# Editing a minibinder against a Paracoccaceae GIY-YIG domain-containing protein

Target, a GIY-YIG domain-containing protein from Paracoccaceae: METYRGVEITDSYFTGHPSMIFSTLVRSISAICRFDRPVYLYYIGVASGYNHYSALARRIDQKKLEYQTTRMNLIYQSSSERNTRKLEADLVDHFQYIKADDRVWNSTGGGGGRRGSGPLFYLYLATSHAF

Starting minibinder: MTIIEQLKARIALLHVLIHIMEVFMARVKAEGDSAQNQRLYKMWEKKRNLLKRNLKAVQKRLKEEEARNA

The predicted pose of the binder on its target:
Amino acid sequence: METYRGVEITDSYFTGHPSMIFSTLVRSISAICRFDRPVYLYYIGVASGYNHYSALARRIDQKKLEYQTTRMNLIYQSSSERNTRKLEADLVDHFQYIKADDRVWNSTGGGGGRRGSGPLFYLYLATSHAF
Amino acid sequence: MTIIEQLKARIALLHVLIHIMEVFMARVKAEGDSAQNQRLYKMWEKKRNLLKRNLKAVQKRLKEEEARNA
């Protein structure tokens, strides 16, 4: 586990078309957010850049401020912004409405955040483990 | 877990989350009234209010389930 900008960061992620990878991402997020590992809050978001360090730098600073994020979990990468944004929206909808998980910070149903130019797009899961 | 036990566990979680939001709100209020701090306060307040609405709904459902099992 690597530390970057004061939080733990993972460096492994899934790839693939949204229709093929969605259920895998649901399972991955669920495993990361098990209540018995006290994840108290989490946020599903998108960032872009040439690599995950440059893509996530501003997001890490923001999420440390917003929810005292302690880990930035990479979950998905694609060269397609559209595919990444679709997964973001579908995952947020799933955890907010299907799972009805009160820990989800996403207040708008996904698709938030500043649009990026790429070349790579990342789904990330910001988690707060300590309180 | 029974449905009643699940609802009670969710209520306990909601109380914890509401407390966390209120701690964040109090902390940023003590740090000053910068534009960033005002945005953070409003963001956490919005989430706290949503959590309170969820708490009320889950508490109502618990009462209904307890009455059904009485």

All structures and binding effects described here were computed, and none was measured.

## K47→R

In silico, the K47→R variant's affinity improved over the starting design. On the binder's second helix, lysine and arginine both hydrogen-bonded to the backbone of target V104 and lay against W105, so the contacts alone did not explain the gain. Arginine's flat, charged tip may have been better suited to a backbone carbonyl beside an aromatic ring. The edit was carried forward.

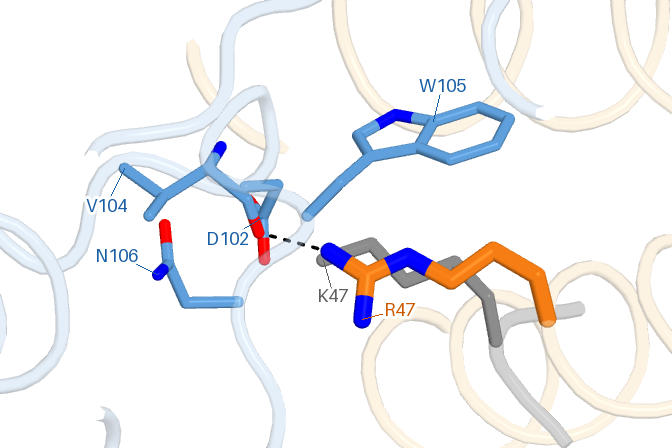
Binder K47→R near target D102, V104, W105 and N106, with the old side chain gray, the new one orange and target residues blue. Only one of the repeated predictions is pictured each time, with dashes for its possible hydrogen bonds; the text counts only contacts that most of the models share.

## R39→Y

Our calculations indicated that R39→Y was roughly neutral toward complex formation. The second-helix arginine had made no lasting contact with the target, whereas tyrosine rested against target E66 and hydrogen-bonded to it. The added contact brought no clear benefit, and R39 stayed.

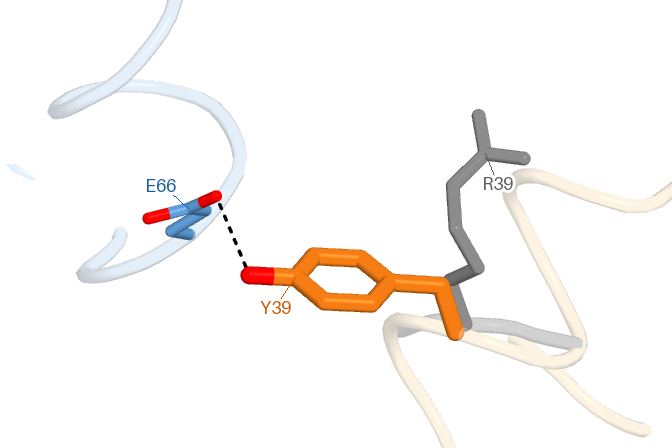
Binder R39→Y with target E66.

## I20→A + F24→M

Relative to the best design so far, I20→A + F24→M was predicted to disfavor complex formation. Both positions lay on the first helix. A20 still reached target F131 but lost Y40, while M24 kept target Q68 and F131 but lost L41 and W105. Covering less of this hydrophobic patch probably hurt, though neither edit could be blamed separately. Both were dropped.

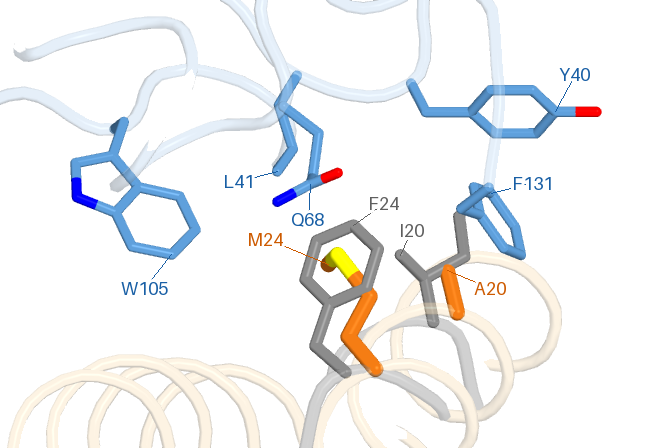
Binder I20→A + F24→M amid target Y40, L41, Q68, W105 and F131.

## Q36→Y

The Q36→Y variant's computed affinity declined relative to the best design so far. Glutamine and tyrosine at this second-helix position both touched target L65, so the larger ring found no new partner. The contacts offered no clear reason for the decline, and Q36 was retained.

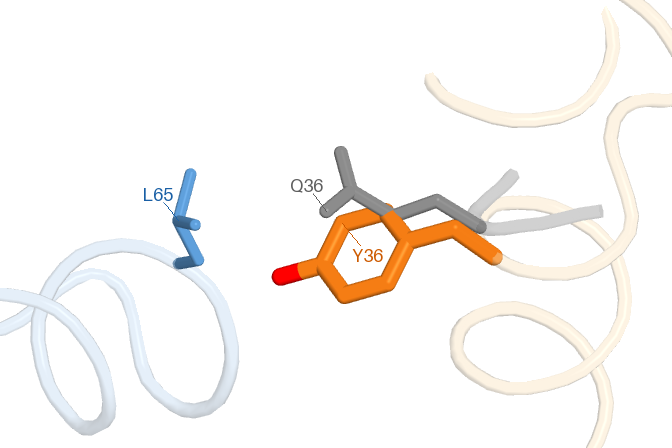
Binder Q36→Y with target L65.

## L17→I + M21→E

Calculations indicated that L17→I + M21→E disfavored complex formation. On the first helix, I17 preserved leucine's contacts with target D102 and R103. E21 only grazed target L41 and W105, where methionine had nestled, and binder F24 also lost L41. A carboxylate plausibly suited that nonpolar surface poorly, although the isoleucine may have contributed too. Neither edit was kept.

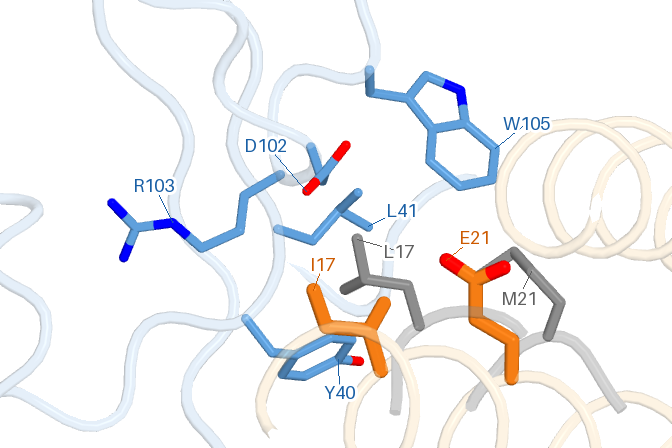
Binder L17→I + M21→E near target Y40, L41, D102, R103 and W105.

## L14→F + R47→Q

Compared with the best design so far, L14→F + R47→Q appeared to strongly disfavor complex formation, and the binder could not be placed reliably on the target. First-helix L14 had lain against target D102, and binder R47 had engaged V104 and W105. A bulkier ring and a shorter, uncharged side chain may each have disturbed this loop's fit, but their effects were inseparable. Both were discarded.

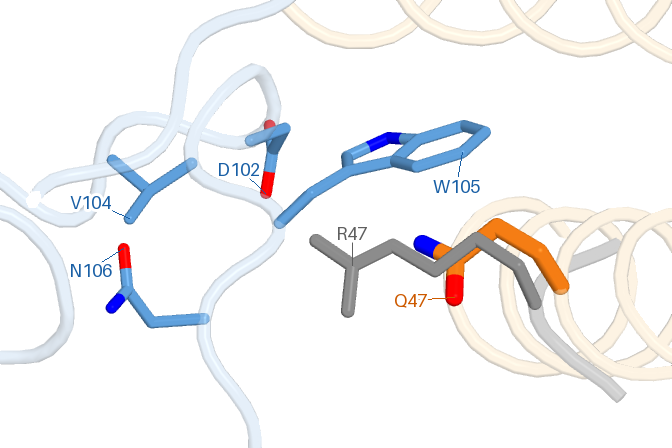
Binder R47→Q near target D102, V104, W105 and N106.

## M21→W + R27→M

In silico, the M21→W + R27→M variant's affinity fell below that of the best design so far. W21 kept methionine's contacts with target L41 and W105, but binder W44 lost its contact with W105, suggesting that the new ring crowded a neighbor. Farther along the first helix, R27 had only brushed target F131, and M27 had no consistent partner. Either edit could have mattered, and neither was adopted.

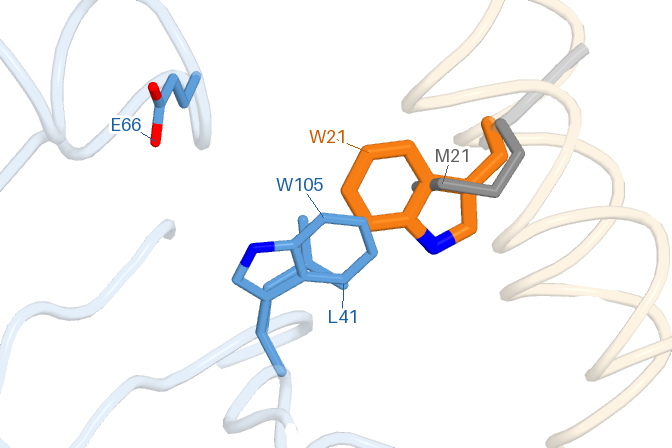
Binder M21→W near target L41, E66 and W105.

## L17→F + R47→K

Our calculations indicated that L17→F + R47→K strongly disfavored complex formation, leaving no dependable bound arrangement. Restoring lysine undid the earlier gain, but also made this simply the starting design with F17. Since that design had docked with K47, phenylalanine was the likelier disruptor, perhaps too bulky for the space leucine filled against target D102 and R103. L17 and R47 stayed.

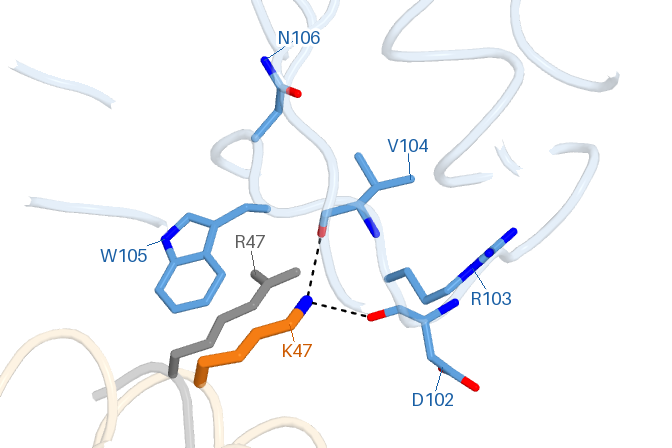
Binder R47→K near target D102, R103, V104, W105 and N106.

## L17→S

Relative to the best design so far, L17→S was predicted to disfavor complex formation. Leucine had leaned on target D102 and R103, whereas serine only skimmed Y40 and R103. Binder F24 also lost target L41. Even against charged residues, a medium-sized aliphatic side chain seemed useful, probably because it covered their nonpolar portions. Serine was not kept.

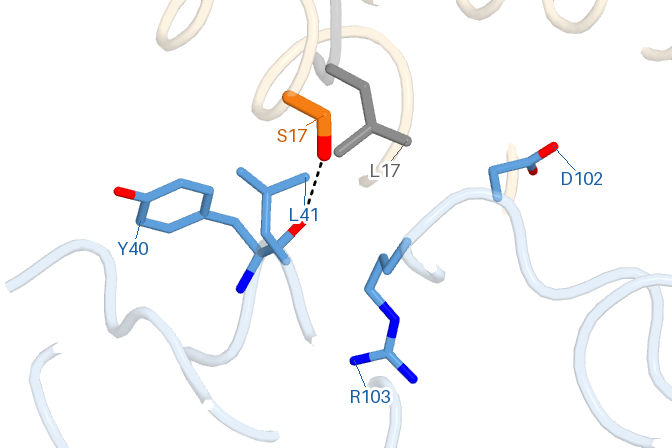
Binder L17→S near target Y40, L41, D102 and R103.

## R10→Y + L51→S

The R10→Y + L51→S variant's modelled affinity dropped far below that of the best design so far, and its placement was uncertain. First-helix R10 had formed a salt bridge with target D102, which second-helix L51 touched only lightly. Losing the charge pair was the more obvious suspect, but this variant could not separate the edits. Both were set aside.

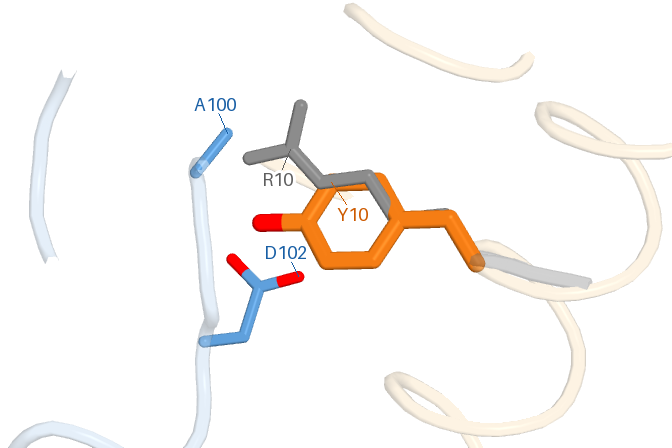
Binder R10→Y near target A100 and D102, with the variant laid onto the earlier design's pose.

## V16→L

Calculations indicated that V16→L favored complex formation. On the first helix, valine had touched only target Y40, while the longer leucine also reached F35. Better coverage of these aromatic residues, perhaps helped by leucine's greater preference for helices, could account for the gain. L16 joined R47 in the best design so far.

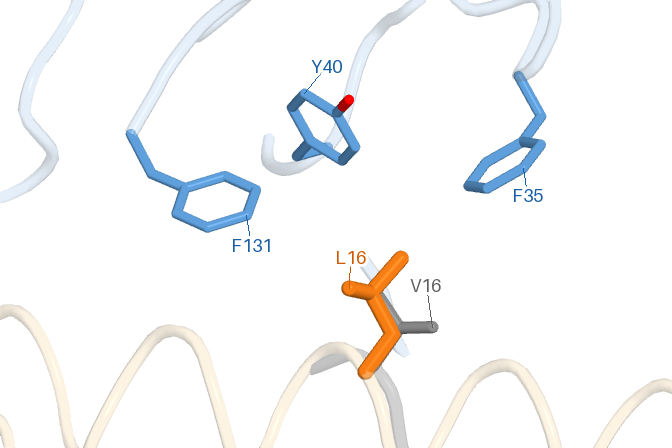
Binder V16→L near target F35, Y40 and F131.

## V58→A

Against the best design so far, V58→A seemed to leave predicted complex formation essentially unaffected. Neither side chain at this second-helix position held a contact with the target, consistent with the lack of effect. V58 remained.

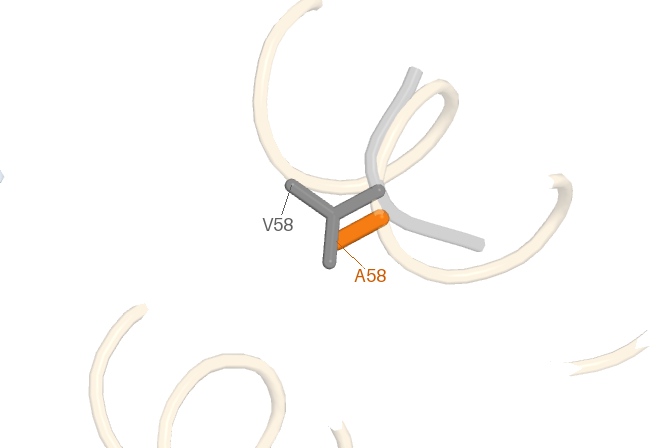
Binder V58→A, with no target residue close enough to be drawn.

## L14→A + F24→L

In silico, the L14→A + F24→L variant's affinity declined relative to the best design so far. A14 no longer reached target D102, and L24 retained Q68 but gave up L41 and F131. Elsewhere, binder L51 settled against target D102, while binder L16 lost target F35. Shrinking two interface side chains apparently cost more than the new contact returned, though the share of each was unknown. Neither was carried forward.

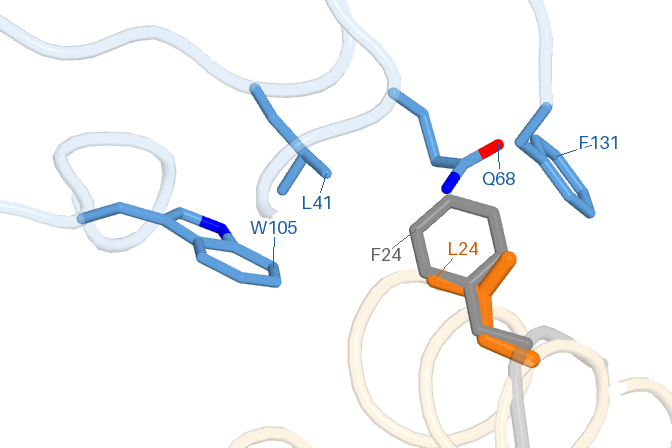
Binder F24→L near target L41, Q68, W105 and F131.

## R10→Y

Our calculations indicated that R10→Y alone strongly disfavored complex formation, again yielding no trustworthy placement. This edit was therefore disruptive without L51→S. Uncharged tyrosine could not replace the salt bridge to target D102, suggesting that this charge pair anchored the binder, although a poorly fitting ring might also have mattered. R10 was retained.

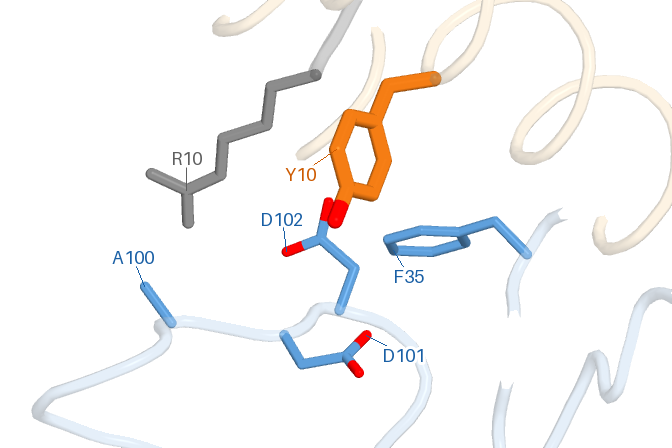
Binder R10→Y near target F35, A100, D101 and D102.

## F24→W + R39→Y

Relative to the best design so far, F24→W + R39→Y was predicted to favor complex formation. W24 kept target L41 and Q68, added Y67 and W105, and lost F131, while binder M21 gave up L41. Binder R39, by now salt-bridged to target E66, gave way to a tyrosine that lay against E66 and hydrogen-bonded to it. The earlier neutrality of R39→Y pointed toward the broader tryptophan ring as the source of the gain, but F24→W was never tested alone. Both edits were carried forward.

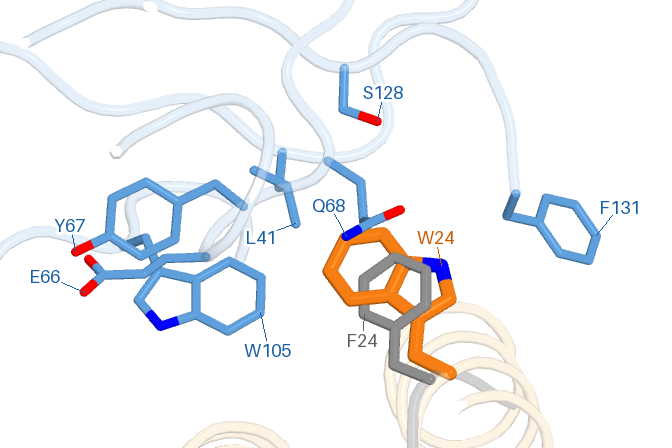
Binder F24→W amid target L41, E66, Y67, Q68, W105, S128 and F131.

## K52→Q + K56→A

The K52→Q + K56→A variant's computed affinity was on par with the best design so far. Neither second-helix position engaged the target consistently before or after editing, so these positive charges appeared dispensable. With nothing gained, both lysines stayed.

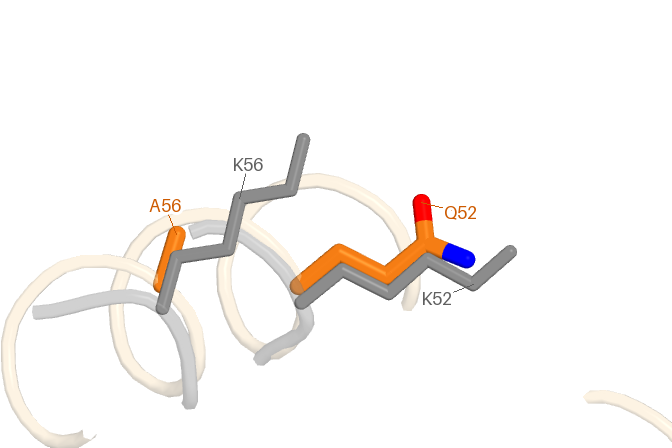
Binder K52→Q + K56→A, with no target residue close enough to be drawn.

## N54→R + K63→A

Calculations indicated that N54→R + K63→A favored complex formation. On the second helix, asparagine's hydrogen bond to target D102 became a salt bridge from arginine, and binder W24 gained contact with target F131. Position 63 had no regular target partner as lysine or alanine. The added charge pair was thus the likelier cause, though it was not isolated. Both edits were kept.

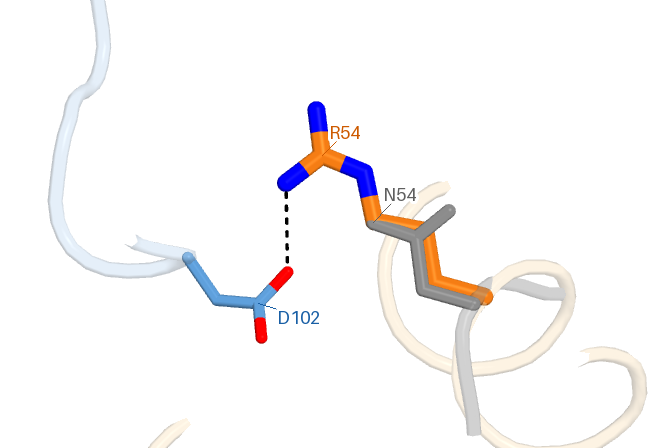
Binder N54→R with target D102.

## The final design and what the target favored

The best design overall carried V16→L + F24→W + R39→Y + K47→R + N54→R + K63→A. Its predicted binding was far better than the starting design's, and its interface was modelled with confidence.

Final minibinder: MTIIEQLKARIALLHLLIHIMEVWMARVKAEGDSAQNQYLYKMWEKRRNLLKRRLKAVQKRLAEEEARNA

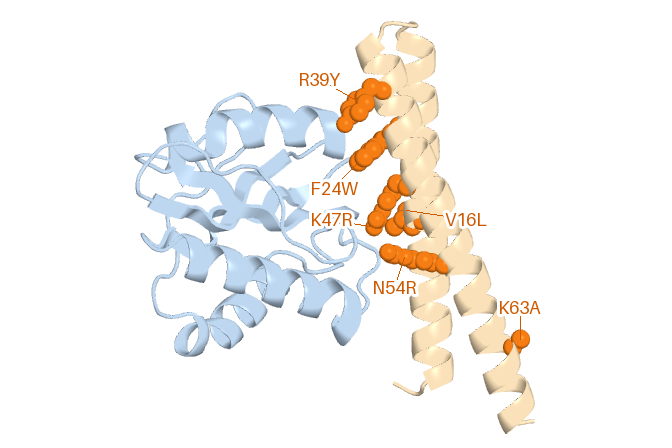
The whole final complex, with the target pale blue, the binder pale orange and side chains that differ from the start as orange spheres.

The predictions favored arginines around the target loop from D102 to W105. Binder R10 and R54 formed salt bridges with D102, while R47 hydrogen-bonded to the backbone of D102 and V104 and rested against W105. Binder leucines 13, 14 and 17 supplied nonpolar contact along the same loop.

On the target's neighboring hydrophobic surface, the predictions favored well-fitted bulk. Binder L16 and I20 covered Y40, H19 and I20 met F131, M21 met W105, and W24 spanned L41, Y67, Q68, W105 and F131. From the second helix, Q36, Y39, L40, M43 and W44 lined target L65 and E66, with Y39 and W44 adding hydrogen bonds to E66. Of those five, positions 40, 43 and 44 were never varied.

The clearest edits to avoid, by these predictions, were tyrosine at binder position 10 or 36 and serine or phenylalanine at 17. Smaller side chains at 14, 20 or 24, phenylalanine at 14, glutamate or tryptophan at 21 and glutamine at 47 also fared poorly, though only in paired edits. The substitutions tried at 52, 56 and 58, away from the interface, made little predicted difference.